# Minibinder changes against Thoeris protein ThsB

The target was a Thoeris protein ThsB TIR-like domain-containing protein from Pseudomonadota.

Target sequence: MAYRNGNYTAFYVAEPFNPSALGAHATKDFQYYNTLRMWKGADVAFPFVDSHDKTYSVRDGSDWEFTLKPRLRERLRSSKNIVLILSSITANSRALREEVDYGINDQGLPVIVIYPEYSTKESLLVNGSLKQEVKNLWDNLPVFRDSMDKVPTLHVPMNKELIKTSLQDSDFMVGSKKAPGIFRYNP

Starting binder: QSSSFSSIIEIIIKMAEDFPEVKDEVEEVAEDKGDEEDLYYIFQLMFNYKEGYLTEEEARILLKKL

A model of the two together, with the target as the first chain:
Amino acid sequence: MAYRNGNYTAFYVAEPFNPSALGAHATKDFQYYNTLRMWKGADVAFPFVDSHDKTYSVRDGSDWEFTLKPRLRERLRSSKNIVLILSSITANSRALREEVDYGINDQGLPVIVIYPEYSTKESLLVNGSLKQEVKNLWDNLPVFRDSMDKVPTLHVPMNKELIKTSLQDSDFMVGSKKAPGIFRYNP
Amino acid sequence: QSSSFSSIIEIIIKMAEDFPEVKDEVEEVAEDKGDEEDLYYIFQLMFNYKEGYLTEEEARILLKKL
């Protein structure tokens, strides 16, 4: 039985990714992935287990078919869920499409969706349901929009305590997941 | 020499008013040719502090690990 302990963080990075050009590090979604790493770095008890290991792996000129795609797939196979960072600047990159498609449709991974432009659970909601403006963000990543009904998805704001709670919730881990549906924390 | 490199240093210093040690740290990283990743880490740290995602205590813990 495969050991699955990682939280696979999926986020937009402009292609081609080049870490020596500081523009890639300035991509806003990459900043939020680094927020998760910093919460863990400041507190070993923060329940984030980063599937990218200690280094976000980027290769200038690396071959998609022989290097990048097999590596992201290998990391997803050892992960218990996807942590998707989804904001107004998220674009439909090749890597994001593959991460979501393989993670959901092949691996059946639950998804914790973090909305960096929202800070409270109430800010996501109208009358107990996700706001239309939040749902409109799914159109930035059509493969997620079209695949999300295959797994349970948990929708959270950029809020440390709610993210901590979500990362500990076995209902959103592949080995113990709920039935598919759209979930959120109620006020 | 890079204008984006100098711009990031200026931004970090502006964000780091509560952390005077950051100026010295940034100047040391700028002198070390191989450490663009360290400079960007400090930028991300100060950005997260200023945005309220890190408390002062968390930021100081992370700075000490540098």
């Amino acid at each position: 039985m495969a050991y699955r302990n990682g939280n696979y963080t999926a986020f937009y990075v402009a292609e081609p990714f080049n870490p020596s050009a500081l523009g890639a590090h300035a991509t806003k979604d990459f900043q939020y992935y680094n927020t998760l790493r910093m919460w863990k770095g400041a507190d070993v008890a923060f329940p984030f287990v980063d599937s990218h290991d200690k280094t976000y792996s980027v290769r200038d000129g690396s071959d998609w078919e022989f290097t990048l795609k097999p590596r992201l797939r290998e990391r997803l196979r050892s992960s218990k869920n996807i942590v998707l960072i989804l904001s107004s600047i998220t674009a439909n990159s090749r890597a994001l499409r593959e991460e979501v498609d393989y993670g959901i449709n092949d691996q059946g991974l639950p998804v914790i969706v973090i909305y960096p432009e929202y800070s409270t659970k109430e800010s996501l909601l109208v009358n107990g349901s996700l706001k239309q403006e939040v749902k409109n963000l799914w159109d930035n990543l059509p493969v997620f929009r079209d695949s999300m009904d295959k797994v349970p998805t948990l929708h959270v704001p950029m809020n440390k305590e709610l993210i901590k709670t979500s990362l500990q919730d076995s209902d959103f881990m592949v080995g113990s997941k709920k039935a598919p549906g759209i979930f959120r924390y109620n006020p | 020499q890079s204008s984006s490199f100098s711009s990031i240093i200026e931004i970090i210093i502006k964000m780091a008013e509560d952390f005077p040690e950051v100026k010295d740290e940034v100047e040391e990283v700028a002198e070390d040719k191989g450490d663009e990743e360290d400079l960007y880490y400090i930028f991300q740290l100060m950005f997260n502090y200023k945005e309220g995602y890190l408390t002062e205590e968390e930021a100081r813990i992370l700075l000490k690990k540098l």

All structures and outcomes here were computed predictions, and none was tested experimentally.

## Mutant 1

Binding outlook for glutamate 37 to threonine, in the binder's helix 3: likely neutral. Glu37 had only grazed target His25, and Thr37 made no lasting contact, so there was probably little to lose. The starting binder remained the working design.

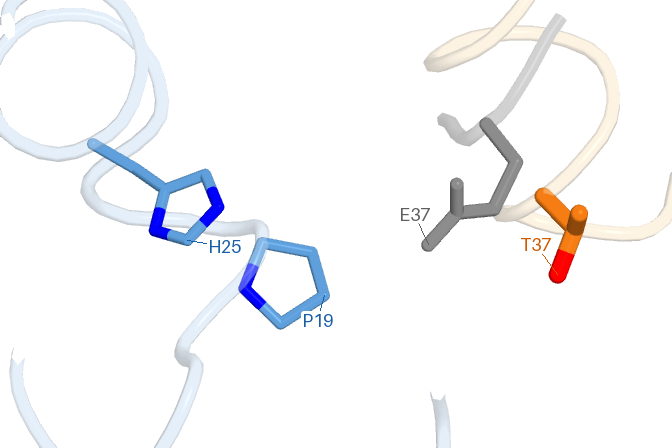
Glutamate 37 to threonine near target Pro19 and His25, with the old side chain gray, the new one orange and target residues blue. Each close-up shows one of several predicted models, with close polar atoms joined by dashes; only those that persist from model to model count as bonds in the text.

## Mutant 2

Next to the working design, the mutant with tyrosine 40 to histidine, leucine 45 to phenylalanine and leucine 54 to tyrosine was predicted to bind far worse. In binder helix 3, Tyr40 had rested against target Leu22 and His25. Leu45, in the same helix, and Leu54, in the following loop, had both touched target Met38. Aromatic rings may have crowded that methionine, but the mutant could not be placed reliably, and no single change could be blamed.

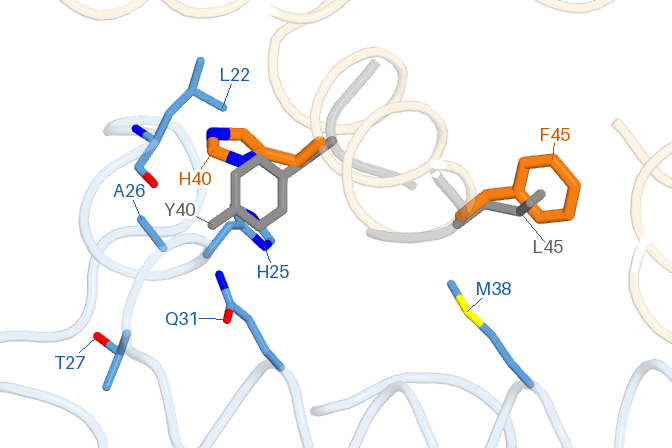
Tyrosine 40 to histidine and leucine 45 to phenylalanine, overlaid on the earlier pose, near target Leu22, His25 and Met38.

## Mutant 3

The mutant with serine 7 to lysine, tyrosine 40 to leucine and leucine 45 to isoleucine was expected to keep its affinity. Binder position 7, in helix 1, stayed clear of the target. Leu40 kept target Leu22 and traded His25 for Pro19, while Ile45 still met target Met38. Binder Gln44 stopped packing against target Gln31. Similar greasy contacts apparently stood in for the old ones, and the working design was unchanged.

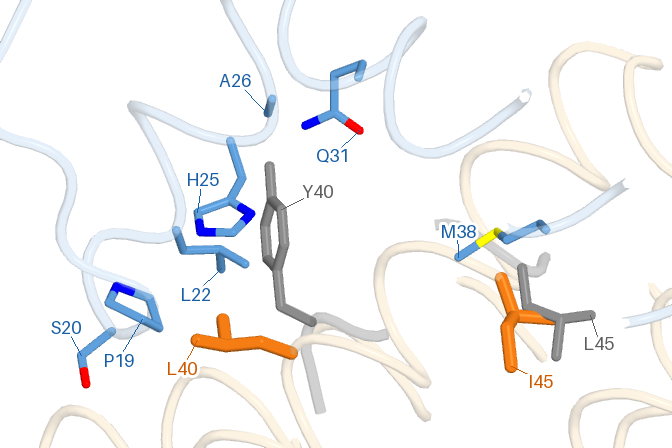
Tyrosine 40 to leucine and leucine 45 to isoleucine near target Pro19, Leu22, His25 and Met38.

## Mutant 4

Binding outlook for phenylalanine 43 to leucine, leucine 45 to tyrosine and tyrosine 53 to alanine: likely strongly negative. No reliable pose emerged. Binder Phe43, in helix 3, had made no lasting contact, but Tyr53, in the loop, had lain against target Tyr32, Thr35 and Met158. Alanine would leave that patch mostly uncovered, and Tyr45 might crowd target Met38. Either could have contributed.

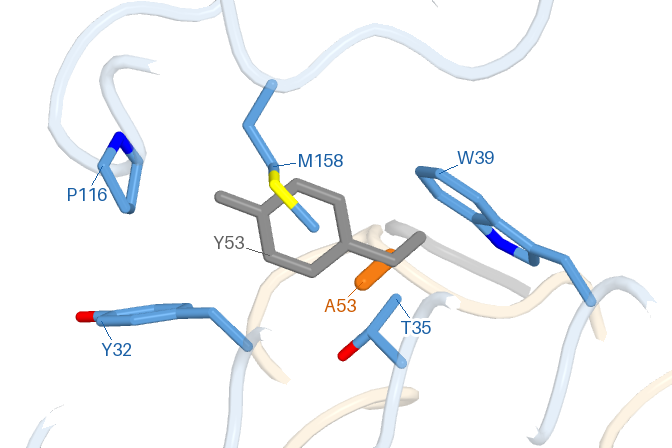
Tyrosine 53 to alanine near target Tyr32, Thr35, Trp39 and Met158.

## Mutant 5

Compared with the working design, the mutant with leucine 45 to tyrosine, glutamate 58 to proline and lysine 65 to arginine was predicted to bind far worse. Its placement was also uncertain. In binder helix 4, Glu58 had touched target Ala42 and formed a salt bridge with target Lys160, while Lys65 had hydrogen-bonded to the target's Gly41 backbone. Proline removes that negative charge and can distort a helix. An aromatic ring at binder position 45 was again a suspect, though never tested alone.

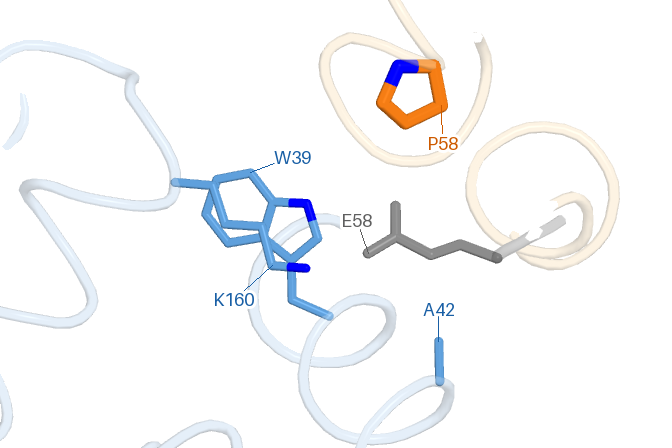
Glutamate 58 to proline, overlaid on the earlier pose, near target Trp39, Ala42 and Lys160.

## Mutant 6

The tyrosine 53 to leucine mutant was predicted to gain a great deal of affinity. In the binder's loop, Leu53 kept the contacts with target Tyr32, Thr35 and Met158 and the backbone hydrogen bond to target Trp39. It now also packed against that tryptophan, and binder Glu51 gained a hydrogen bond to target Tyr32. A compact, branched side chain probably fitted this largely hydrophobic patch better than a long ring with a polar tip. This mutant became the working design.

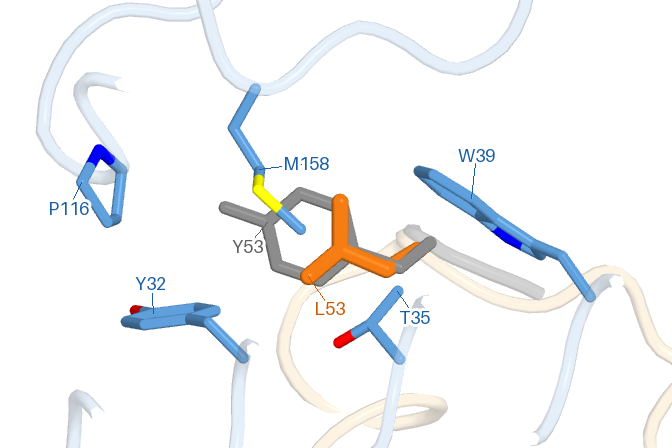
Tyrosine 53 to leucine near target Tyr32, Thr35, Trp39 and Met158.

## Mutant 7

Binding outlook for serine 4 to leucine, tyrosine 40 to leucine and lysine 65 to glutamine: likely strongly negative. Binder position 4, in the N-terminal loop, merely went from brushing target Ala21 to brushing Ser20. Leu40 kept target Leu22 but lost His25 and the hydrogen bond Tyr40 had made to target Arg59. Gln65 preserved the bond to target Gly41. Binder Ile11 left target Leu22, and binder Gln44 reached target Phe30. Leu40 had been tolerated before, casting some suspicion on Leu4.

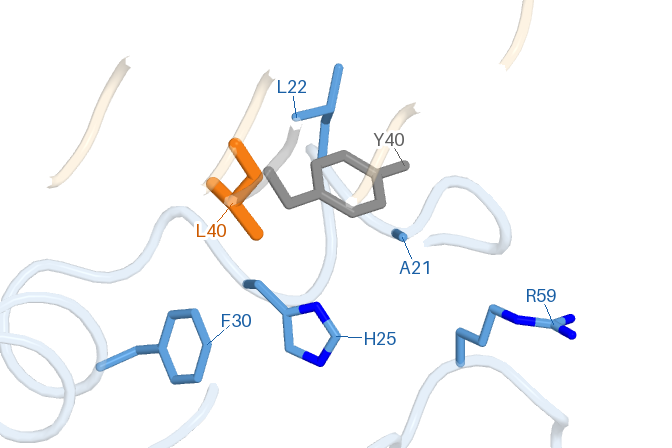
Tyrosine 40 to leucine near target Leu22, His25 and Arg59.

## Mutant 8

Next to the working design, the mutant with glutamate 36 to aspartate, isoleucine 61 to valine and lysine 65 to glutamate was expected to bind worse. The shorter Asp36, in binder helix 3, lost a salt bridge to target Arg59. In helix 4, Val61 still touched target Ala42, but Glu65, which lacks a side-chain donor, lost the hydrogen bond to target Gly41. The individual costs could not be separated.

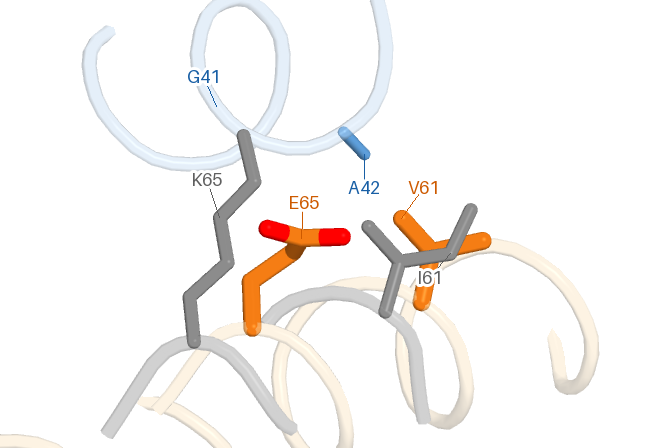
Isoleucine 61 to valine and lysine 65 to glutamate near target Gly41 and Ala42.

## Mutant 9

The mutant with glutamate 25 to leucine, tyrosine 40 to leucine and phenylalanine 43 to lysine was predicted to hold its affinity. Binder position 25, in helix 2, stayed off the interface. Leu40 exchanged the tyrosine's contacts for target Gly23, and both binder Ile11 and position 43 lost touch with target Leu22. A new salt bridge from binder Glu51 to target Lys28 may have compensated. The changes were not kept.

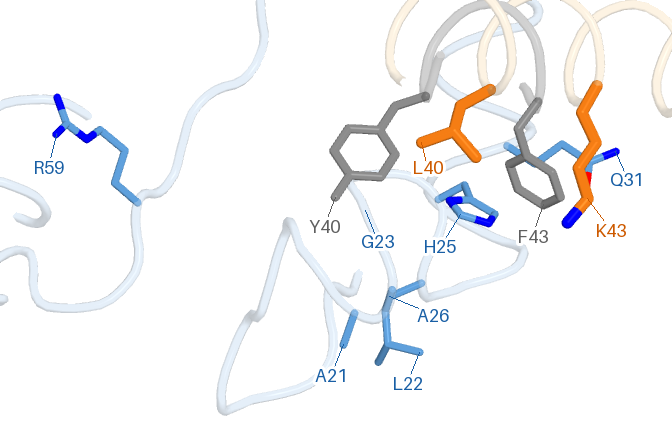
Tyrosine 40 to leucine and phenylalanine 43 to lysine near target Leu22, Gly23 and His25.

## Mutant 10

Binding outlook for phenylalanine 47 to glutamate, asparagine 48 to serine and lysine 65 to glutamate: likely positive. In binder helix 3, Glu47 gave up the ring's contact with target Tyr32, stayed against Gln31 and formed a salt bridge with Lys28. Ser48 lost packing against target Thr35 and Met38, but kept the hydrogen bond to Thr35 and added one to Gln31. Binder Glu51 also bonded to target Lys28 and Gln31, and binder Gln44 to the target's His25 backbone.

Glu65 only grazed target Gly41. The polar network around the target's lysine and glutamine plausibly outweighed that lost bond, although no change was isolated. All three were carried into the working design.

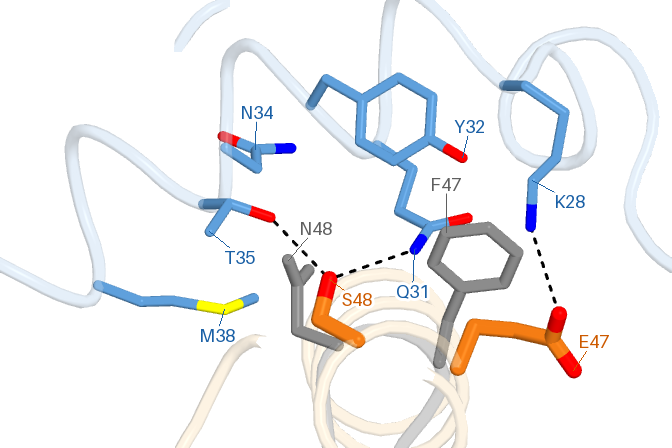
Asparagine 48 to serine and phenylalanine 47 to glutamate near target Lys28, Gln31, Tyr32 and Thr35.

## Mutant 11

Against the working design, the serine 4 to leucine mutant was predicted to bind far worse. Neither side chain made lasting contact with the target, so direct contacts did not explain the result. Binder Ile11 and Phe43 both left target Leu22, while binder Gln44 lost its bond to target His25 and touched Phe30. Serine often caps the start of a helix, so replacing it may have disturbed helix 1 and the binder's seating.

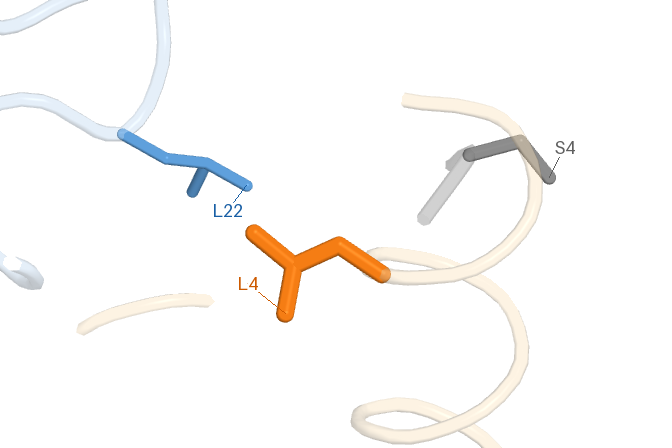
Serine 4 to leucine near target Leu22, with the old binder overlaid on the new pose.

## Mutant 12

The mutant with glutamate 17 to lysine, leucine 62 to valine and glutamate 65 to glutamine was expected to retain its affinity. Binder position 17, in helix 1, lay outside the interface. In helix 4, the shorter Val62 kept target Met38 and Ala42 but lost Gly41, which Gln65 now touched and hydrogen-bonded. Binder Tyr41 gained target Asn34, while binder Tyr40 and Gln44 lost target His25. The exchanges seemed to balance, and none was kept.

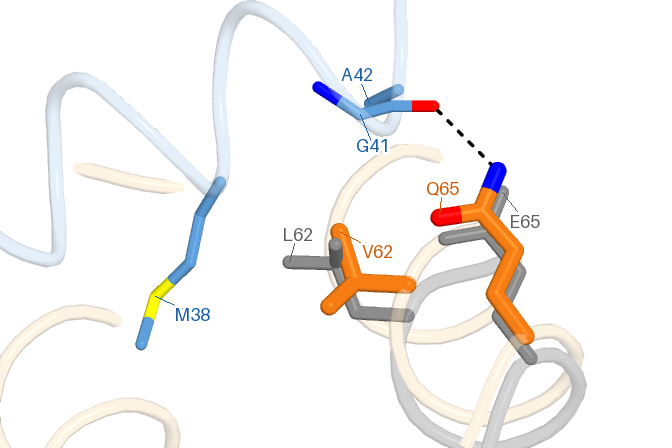
Leucine 62 to valine and glutamate 65 to glutamine near target Met38, Gly41 and Ala42.

## Mutant 13

Binding outlook for serine 4 to leucine, isoleucine 8 to phenylalanine and glutamate 65 to glutamine: likely strongly negative. Leu4 just brushed target Gly23, and Phe8, in binder helix 1, lost the isoleucine's contact with target Ala21. Gln65 bonded to the target's Gly41 backbone. The contacts with target Leu22 and His25 that were lost in mutant 11 disappeared again, so Leu4 alone could have accounted for the drop.

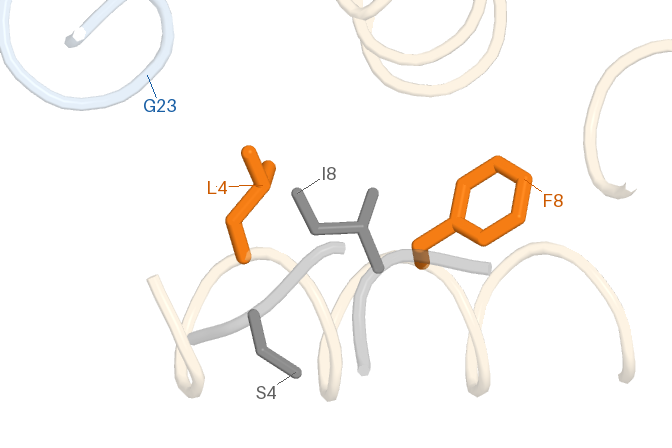
Isoleucine 8 to phenylalanine and serine 4 to leucine near target Gly23, with the old binder overlaid on the new pose.

## Mutant 14

Next to the working design, the mutant with glutamate 36 to aspartate, leucine 62 to valine and glutamate 65 to glutamine was predicted to bind about equally well. Binder Glu36 no longer reached the target, so shortening it broke no contact. Val62 and Gln65 behaved as in mutant 12. Binder Tyr41 gained target Asn34 and Arg37, perhaps offsetting the loss of target His25 by binder Tyr40 and Gln44. The working design stood.

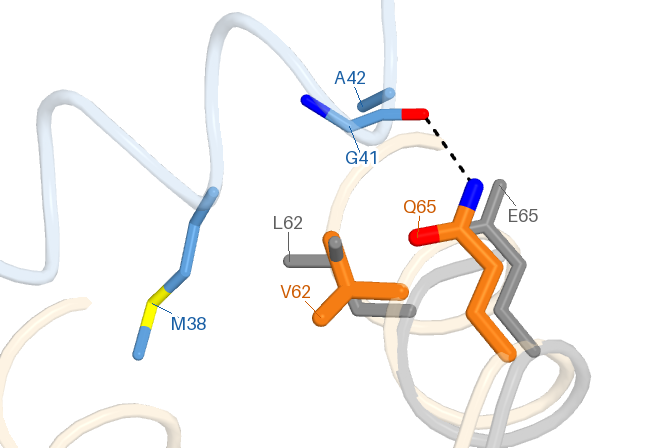
Leucine 62 to valine and glutamate 65 to glutamine beside target Met38, Gly41 and Ala42.

## Mutant 15

The mutant with isoleucine 8 to phenylalanine, leucine 45 to isoleucine and leucine 62 to valine was predicted to lose affinity. Phe8 again missed target Ala21. Ile45 and Val62 both touched target Met38, but Val62 lost Gly41 and Ala42. Binder Tyr40 shifted from target His25 to Ala26 and Phe30, and binder Tyr41 gained target Asn34. Binder Phe43 lost target Leu22, and binder Gln44 its bond to target His25. Ile45 and Val62 had each been tolerated, pointing tentatively to the bulky Phe8 or to the combination.

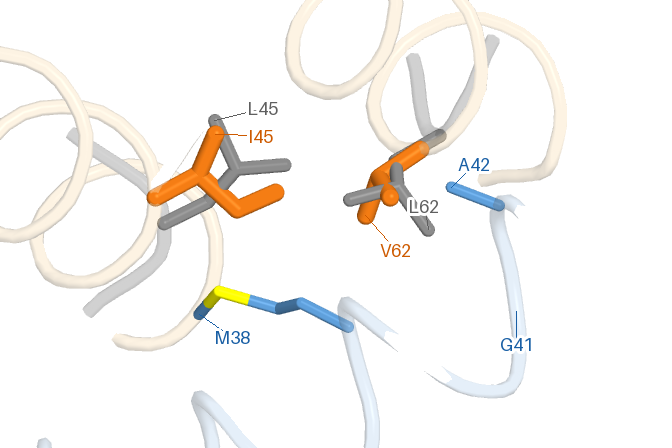
Leucine 62 to valine and leucine 45 to isoleucine near target Met38, Gly41 and Ala42.

## Mutant 16

Binding outlook for tyrosine 40 to arginine: likely strongly negative. Arg40 kept target Leu22 but traded His25 for Phe30. Binder Ile11 left target Leu22, binder Gln44 lost its bond to target His25, and binder Glu47 stopped packing against target Gln31. Since leucine had been tolerated at this position, the likelier problem was a long, charged side chain on a largely nonpolar patch, rather than the missing ring.

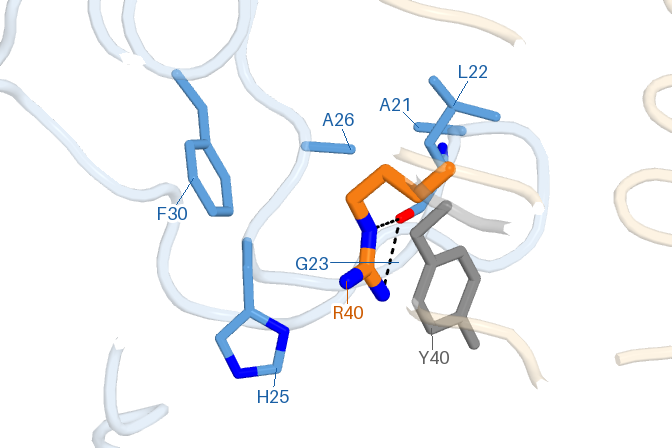
Tyrosine 40 to arginine near target Leu22, His25 and Phe30.

## Mutant 17

Compared with the working design, the mutant with lysine 23 to glutamine, leucine 62 to valine and lysine 64 to arginine was expected to bind about equally well. Binder positions 23, in helix 2, and 64, in helix 4, made no lasting contact before or after. Val62 kept target Met38 and Ala42 but lost Gly41. Binder Tyr41 gained target Asn34 and Arg37, possibly balancing the lost contacts of binder Gln44 with target His25 and binder Glu47 with target Gln31. The changes were not kept.

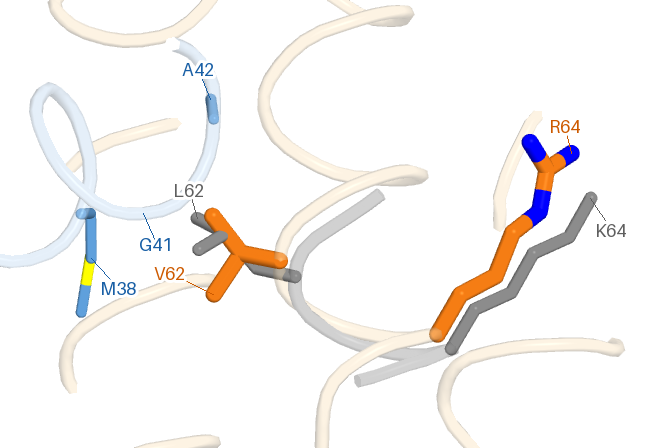
Leucine 62 to valine and lysine 64 to arginine near target Met38, Gly41 and Ala42.

## The resulting design

Mutant 10 was the best overall, with a confidently modelled interface and far better predicted binding than the starting binder. It carried phenylalanine 47 to glutamate, asparagine 48 to serine, tyrosine 53 to leucine and lysine 65 to glutamate.

Final binder: QSSSFSSIIEIIIKMAEDFPEVKDEVEEVAEDKGDEEDLYYIFQLMESYKEGLLTEEEARILLKEL

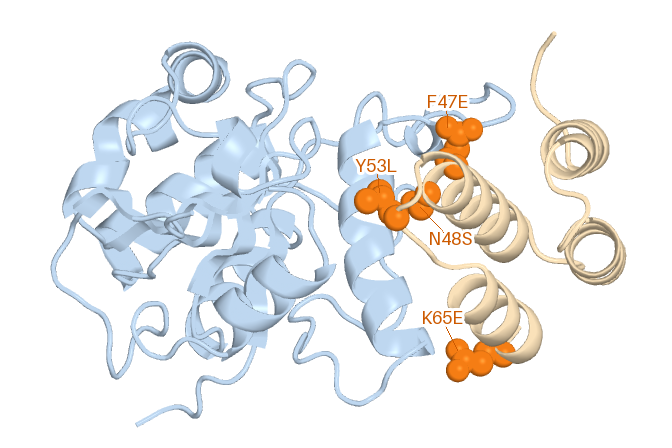
The final complex, with the target pale blue, the binder pale orange and side chains that differ from the start as orange spheres.

## What the predictions favored

The predictions favored a hydrophobic core with a polar network beside it. The clearest gain came from leucine at binder position 53, against target Tyr32, Thr35, Trp39 and Met158. Binder Tyr41, Leu45, Leu54 and Leu62 surrounded target Met38, with isoleucine tolerated at 45 and valine at 62. Binder Ile61 and Glu58 covered target Ala42, the glutamate also pairing with target Lys160.

Target Lys28, Gln31 and Thr35 appeared to suit acidic and small polar partners, supplied by binder Glu47, Ser48 and Glu51, with Gln44 alongside. The target's loop at Ala21 and Leu22 was met by hydrophobic binder residues Ile8, Ile11, Phe43 and Tyr40, where leucine could also serve at 40. The hydrogen bond from binder position 65 seemed dispensable.

The clearest binder changes to avoid were leucine at 4 and arginine at 40, each strongly unfavorable alone. Aromatic rings at 8, 45 or 54, histidine at 40, alanine at 53 and proline at 58 appeared only in mutants with weaker predicted binding, but always alongside other changes, so the case against them was less certain.